User: The target is an Aha1 domain superfamily protein from Intrasporangiaceae.

Target sequence: MNTDQIQDTISREIQIDAPRAIVWELVSQPGWWINDGAITDNTVEEKDGVWHVTNATHGRFPLLVDDTREQSYVAFRWAPWDERAVETGNTLVEFFLEGPDDGPVTVRVLESGFASIDLAPEKVAENYRDNESGWETELGALKTHLEGR

Starting minibinder: SEELKEELIEEMEELEEIVEELEEEGKMDEEEAEELKELIEALKEQMSDEDVPDEDLEEVIQIIKSMKWFLKFRGRLYIRAIINHLKKLIEKFQ

Structure prediction before any mutation:
């Protein structure tokens, strides 16, 4: 038996040389990471507690906002294509901001809930590694965008 | 409308191409890929052969686009969710 345990969470972080309020303004937007690896302007509409994020190329994504603590924390849940369906695999995405008001700011993402996915354990582990790389790319895009201003 | 049906078909064919690419790269096994391709083809037939209102065609287009994004950029985490939702779409339009 392979004794490696399936990780339930992904955690990545990056330091951004920008004022915390400016970093917060972007990071708190639902679905800001829905792009091709570079920050883009998505349309965000809320209806009945569900945030509908539309990317011009990639379509519409329903998300839930689970919690918000001004300039320090926001949590999103991927609502699958049917926001009333709970049998599909989804994860919780949390962003933490730490640092002084003038920066630098550490942004950490924590995505959790992978262990609840109905897949063979080796496939869950493989998907975990793929999703880790995705967050490194998106956090890098965030840094480039905010520091390149 | 005929324009929306053509757009939907194109989006679904692109989804199928992504499935085939993932299978070739070893990122999706044969059973998963076969199931997805069967569901994609079944939905294409349903949406082509019926008087589907434009608002439903637009909704499905947006869903297929997002499924392509999940497969390309978020990995295989969502294969089961995509399979399950394609089944629901097929049932909805029967």
């Amino acid at each position: 038996m392979n004794t490696d345990q399936i990780q339930d969470t992904i955690s990545r972080e990056i330091q951004i040389d920008a004022p915390r309020a400016i970093v917060w303004e972007l990071v708190s937007q639902p679905g800001w990471w829905i792009n091709d690896g570079a920050i883009t302007d998505n349309t965000v509409e809320e209806k009945d507690g569900v945030w509908h994020v539309t990317n011009a190329t990639h379509g519409r994504f329903p998300l839930l906002v689970d919690d918000t603590r001004e300039q320090s924390y926001v949590a999103f849940r991927w609502a699958p294509w049917d926001e009333r369906a709970v049998e599909t695999g989804n994860t919780l995405v949390e962003f933490f901001l730490e640092g002084p008001d003038d920066g630098p700011v550490t942004v950490r993402v924590l995505e959790s809930g992978f262990a609840s996915i109905d897949l063979a354990p080796e496939k869950v582990a493989e998907n975990y590694r793929d999703n880790e790389s995705g967050w490194e790319t998106e956090l890098g895009a965030l840094k480039t965008h905010l520091e390149g201003r | 409308s005929e324009e929306l049906k053509e757009e939907l078909i194109e989006e679904m064919e692109e989804l199928e191409e992504i499935v085939e690419e993932l299978e070739e790269e070893g990122k999706m096994d044969e059973e998963e890929a076969e199931e997805l391709k069967e569901l994609i083809e079944a939905l294409k037939e349903q949406m082509s052969d019926e008087d589907v209102p434009d608002e439903d065609l637009e909704e499905v287009i947006q869903i297929i686009k997002s499924m392509k994004w999940f497969l390309k950029f978020r990995g295989r985490l969502y294969i089961r969710a995509i399979i399950n939702h394609l089944k629901k779409l097929i049932e909805k339009f029967q």

All structures and binding outcomes here are computed predictions, not laboratory measurements.

Is I63L+F73Y a good or bad idea for predicted binding? In helix 3, binder Ile63 rests against target Trp81, while Phe73 grazes target Asp36 and His58.

Model: Neither, really. Predicted binding holds steady, so the starting design remains the template. Leu63 keeps the Trp81 contact, Tyr73 hydrogen-bonds to Asp36, and binder Tyr78 bonds to target Thr91. Polar bonds may add little when they merely replace bonds to water.

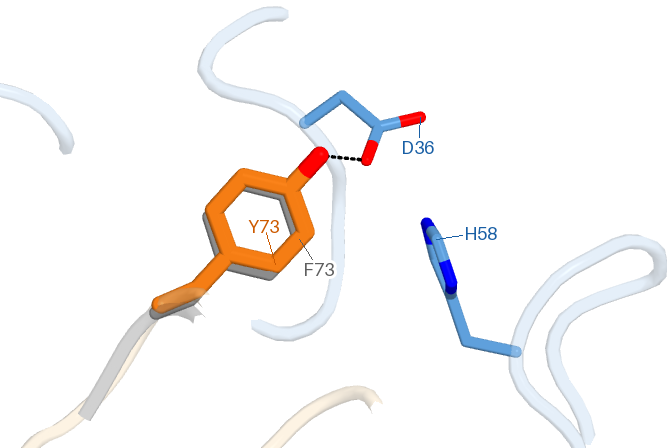
F73Y near target Asp36 and His58, with the old side chain gray, the new one orange and target residues blue. Throughout, dashed lines are the polar contacts of just the one model drawn; a bond that most other predictions lack is treated as absent in the text.

User: Would F73K, replacing that same lightly engaged ring, make modelled binding worse or better?

Model: Neither, in the prediction, and the template stays. Lys73 only brushes target Asn35, Asp36 and Asn131, while binder Arg76 loses its salt bridge to target Asp130. Position 73 seems too peripheral to matter much.

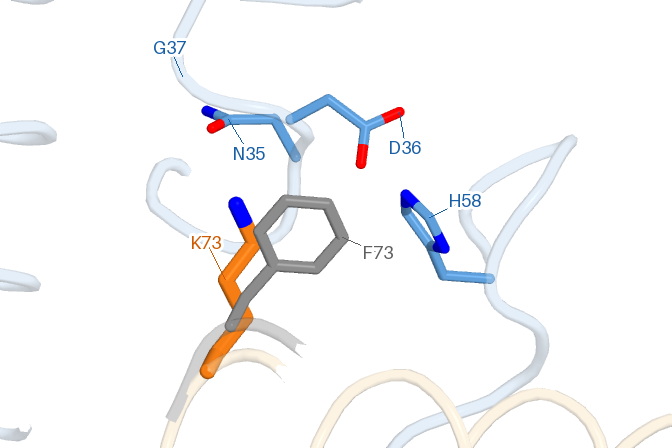
F73K beside target Asn35, Asp36 and His58.

User: Is I63T+S66E predicted to bind more tightly or loosely than the template? Both positions sit in helix 3 against target Trp81. Ser66 hydrogen-bonds to that residue, touches target Phe61 and makes a backbone bond with target His58.

Model: Far more loosely, by prediction. Thr63 has no lasting contact, and Glu66 lies against Phe61 and Trp81 without either hydrogen bond. A larger, charged group probably fits poorly between these rings, though the lost packing at 63 may contribute.

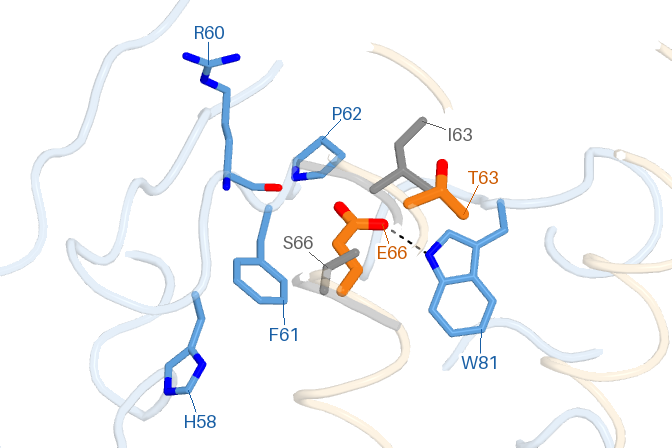
S66E and I63T with target His58, Phe61 and Trp81.

User: Assess whether W69S+I82L is expected to gain or lose affinity. Trp69, in helix 3, nestles against target Ile34, His58, Phe61 and Trp78 and bonds to the Asn35 backbone. Helix 4's Ile82 touches target Trp81.

Model: It is predicted to lose a great deal. The mutant has no reliable bound arrangement, so its contacts cannot be read. Serine cannot fill a tryptophan's space, making W69S the likelier cause, although it is not tested alone.

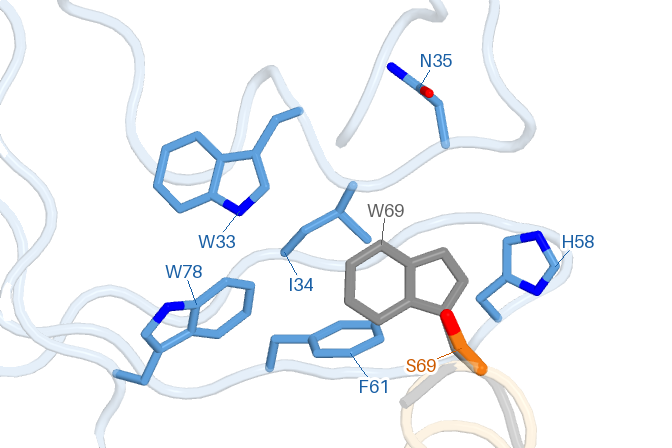
W69S, overlaid on the template's pose, among target Ile34, His58, Phe61 and Trp78.

User: Going by the predictions, is K65N+H85L worth synthesizing for tighter binding? Lys65, in helix 3, lies along target His58 and Gly59. His85, in helix 4, meets target Trp81 and Asp82.

Model: No, it is expected to bind worse. Asn65 retains only His58 and Leu85 only Trp81. Binder Arg76 also loses its backbone bond to target Asn127, and binder Leu77 leaves target Ile117. Thinner contact may explain the drop, but neither mutation can be singled out.

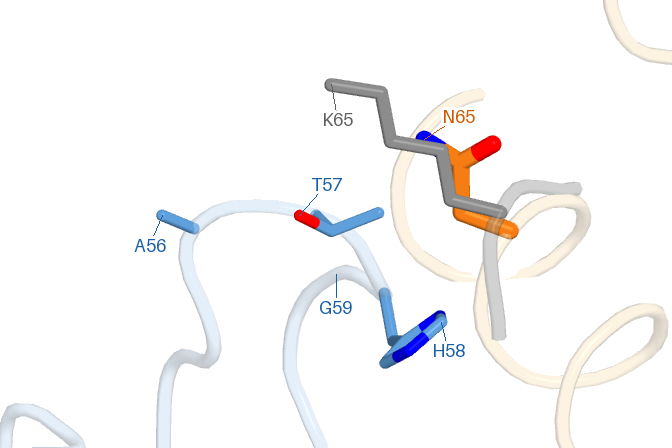
K65N beside target His58 and Gly59.

User: Tell me whether M67F+R76T leaves computed binding better or worse. Met67, in helix 3, touches target Trp81. Loop residue Arg76 forms salt bridges with target Glu126 and Asp130 and a backbone bond to Asn127.

Model: Better, as modelled, and this becomes the template. Phe67 keeps the Trp81 contact. Thr76 gives up the salt bridges but keeps the backbone bond and adds a side-chain bond to Asn127, while binder Lys27 pairs with Asp130. Aromatic packing, a short polar side chain steadying the loop, or both could be responsible.

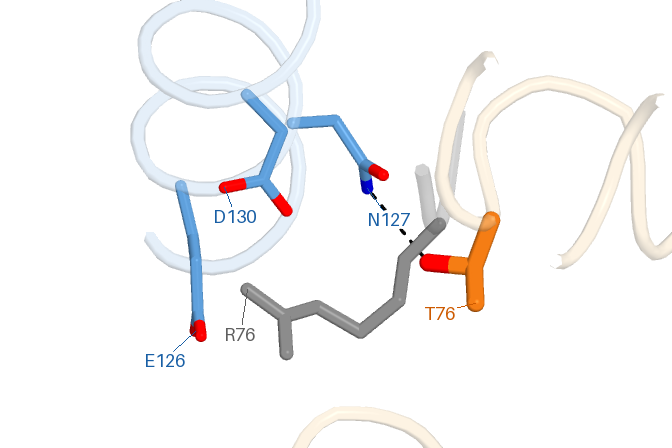
R76T with target Glu126, Asn127 and Asp130.

User: Is S66D+Y78T a good or bad idea? Ser66 still bonds to target His58 and Trp81. Binder Tyr78, in the loop, leans on target Trp78 and hydrogen-bonds to it and Thr91.

Model: Bad idea; predicted binding drops sharply, with no dependable pose. As with glutamate, a charge at 66 may be costly to bury, but removing the ring at 78 could also hurt.

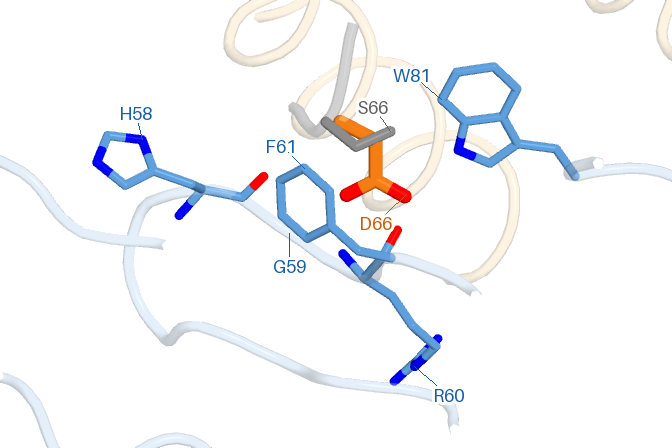
S66D, overlaid on the template's pose, near target His58, Phe61 and Trp81.

User: Would Q62R make modelled binding worse or better? Gln62, in helix 3, rests on target Arg60.

Model: Worse, the prediction says. Arg62 adds contact with target Gly59 and a backbone bond to Arg60, but brings two positive charges together. That repulsion plausibly outweighs the additions. Binder Leu77 also loses contact with target Phe114.

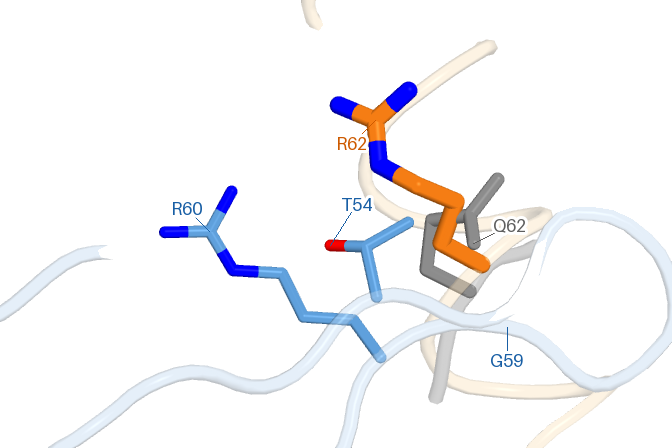
Q62R next to target Gly59 and Arg60.

User: Is E59D+F70M expected to bind more tightly or loosely? In helix 3, Glu59 has no persistent target contact, while Phe70 sits against target Phe61, Trp78 and Trp81.

Model: More tightly, by prediction, making it the new template. Asp59 forms a salt bridge with target Arg60, and Met70 keeps all three aromatic neighbors. Binder Ser66 gains a bond to the Arg60 backbone, and binder Lys27 pairs with target Glu126. Charge pairing and methionine's flexible fit may both help; their shares are unknown.

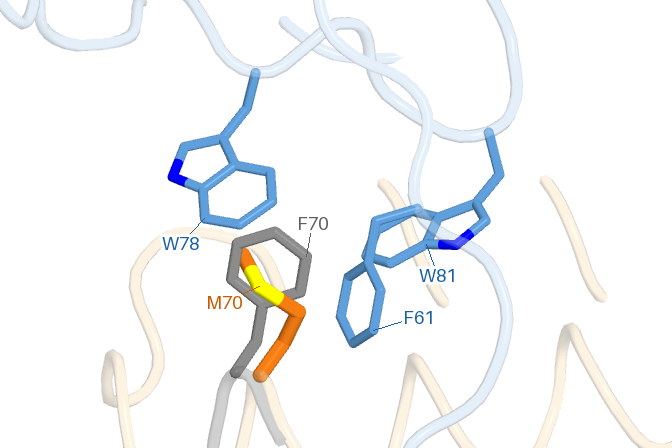
F70M against target Phe61, Trp78 and Trp81.

User: Assess whether E32Q+R74K is expected to gain or lose affinity. Helix 2's Glu32 forms a salt bridge with target Lys123. Helix 3's Arg74 touches target Trp78 and bonds to Asn131.

Model: It is predicted to lose affinity. Neutral Gln32 drops the bridge and just skims target Leu119. Lys74 leaves Trp78 but keeps the Asn131 bond and pairs with target Glu111. Binder Lys27 loses its bridge to Glu126. Weaker charge pairing around Lys123 and Glu126 is a possible cause.

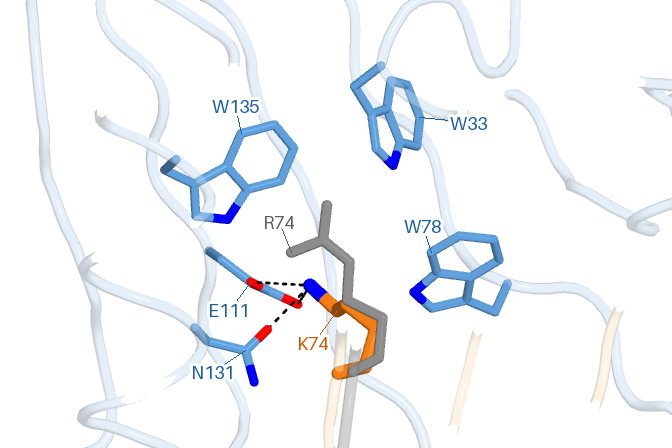
R74K among target Trp78, Glu111 and Asn131.

User: Is E32D+R74I, replacing those same contacts with target Lys123, Trp78 and Asn131, worth synthesizing?

Model: Probably not; predicted binding looks unchanged, and the template stays. Asp32 makes no stable contact, Ile74 hardly reaches the target, and the Lys27 bridge goes again, though binder Gly26 gains a backbone bond to Lys123. These bridges therefore seem dispensable, and the contacts do not explain why the two mutants differ.

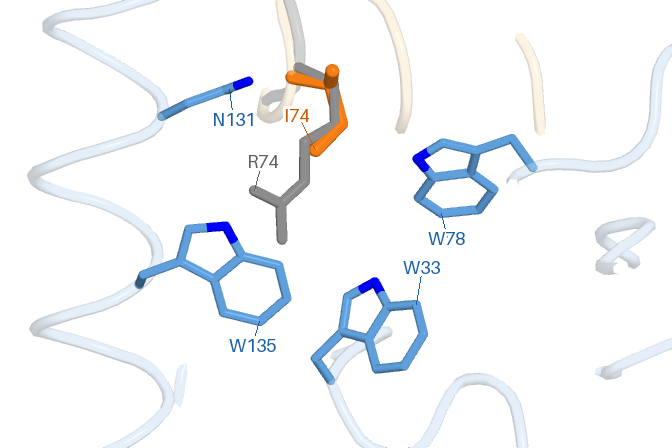
R74I near target Trp78 and Asn131.

User: Tell me whether H85A leaves predicted binding better or worse. In the template, His85 touches target Trp81 and bonds to its backbone.

Model: Better, as computed, and it becomes the template. Ala85 scarcely touches Trp81, but binder Ile63 regains contact with that ring and binder Lys88 settles against target Arg84. Removing bulk may let the neighbors sit closer, which leucine, tried earlier alongside K65N, might not allow.

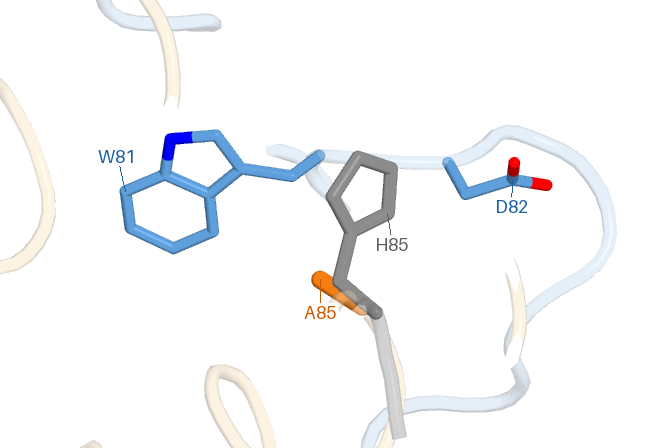
H85A beside target Trp81 and Asp82.

User: Is Y78F+K88W a good or bad idea? Binder Tyr78 touches target Trp78 and bonds to Asn90 and Thr91. Helix 4's Lys88 lies along target Asp82, Arg84 and Ala85, with a backbone bond to Arg84.

Model: Neither; predicted binding holds steady, so it is not carried forward. Phe78 contacts Trp78 and Asn90 without hydrogen bonds, Trp88 shifts onto target Trp81, Asp82 and Glu83, and binder Glu91 pairs with Arg84. The hydroxyl at 78 seems optional, unless the other changes compensate.

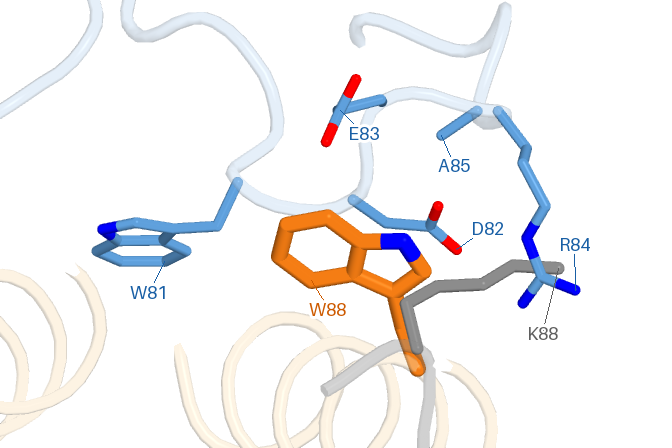
K88W along target Trp81, Asp82, Glu83 and Arg84.

User: Would M28F+L77F make computed binding worse or better? Both are in loops. Met28 grazes target Lys123, while Leu77 fits against target Phe114, Ile117 and Asn127, with a backbone bond to Asn127.

Model: Worse, in the prediction. Phe28 still only grazes Lys123. Phe77 reaches further, adding target Leu119, Val124, Tyr128 and Asn131, but loses the backbone bond, and binder Ser66 loses its bond to target Arg60. The larger ring may nudge the binder out of position, though M28F could contribute.

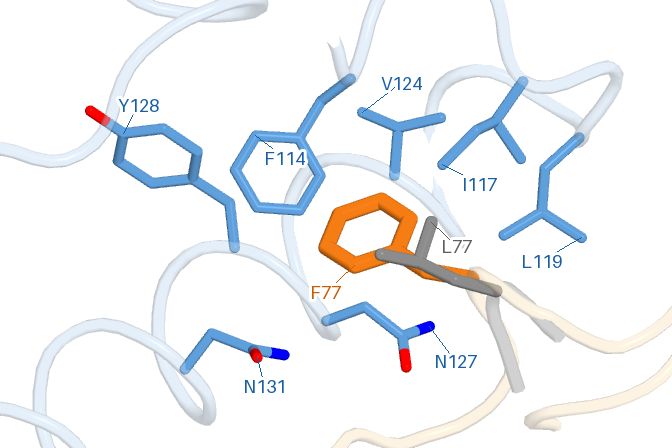
L77F among target Phe114, Ile117, Leu119 and Asn127.

User: Is S66A predicted to bind more tightly or loosely? Ser66 touches target Phe61 and now bonds to Trp81 and the backbones of His58 and Arg60.

Model: More loosely, as modelled. Ala66 keeps the His58 backbone bond and Phe61 contact but loses the bonds to Arg60 and Trp81. This lone mutation suggests that the hydroxyl matters, beyond small size.

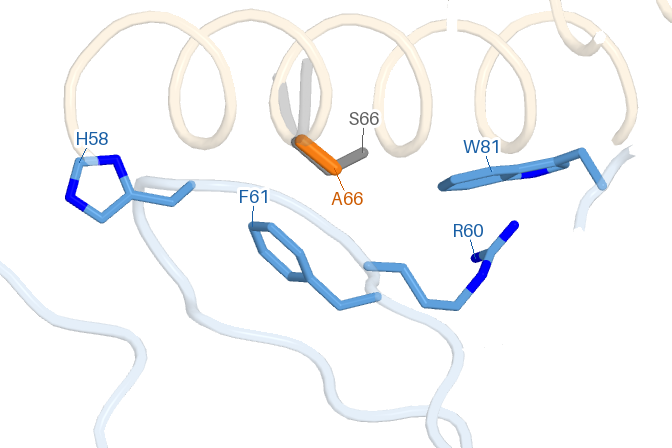
S66A with target His58, Arg60, Phe61 and Trp81.

User: Which design is best overall?

Model: The template carrying E59D+M67F+F70M+R76T+H85A. It is predicted to bind far better than the starting design, with a confidently modelled interface.

Its sequence: SEELKEELIEEMEELEEIVEELEEEGKMDEEEAEELKELIEALKEQMSDEDVPDEDLEDVIQIIKSFKWMLKFRGTLYIRAIINALKKLIEKFQ

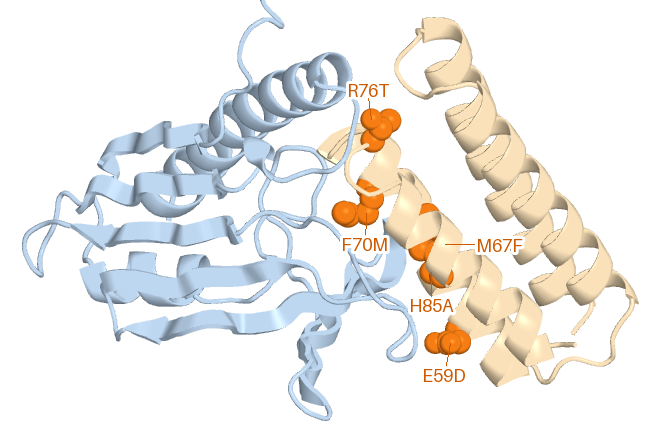
The final complex, with the target pale blue, the binder pale orange and side chains that differ from the start as orange spheres.

User: What does this target want from a binder?

Model: The predictions favor a helix 3 that covers the target's aromatic patch of Phe61, Trp78 and Trp81. That means bulky Trp69, hydrophobic side chains at 63, 67 and 70, and a small hydrogen-bonding serine at 66. Near target Arg60, they favor acidic Asp59 and neutral Gln62, with long Lys65 alongside His58.

In the following binder loop, they favor Thr76 and Leu77 bonding to target Asn127 and a ring at 78, then a small residue at 85 in helix 4. Binder positions 73 and 88 appear tolerant.

They argue against an acidic residue at 66 or losing its hydroxyl, and against arginine at 62. From paired mutations, and so less certainly, they also discourage shrinking Trp69 or enlarging Leu77.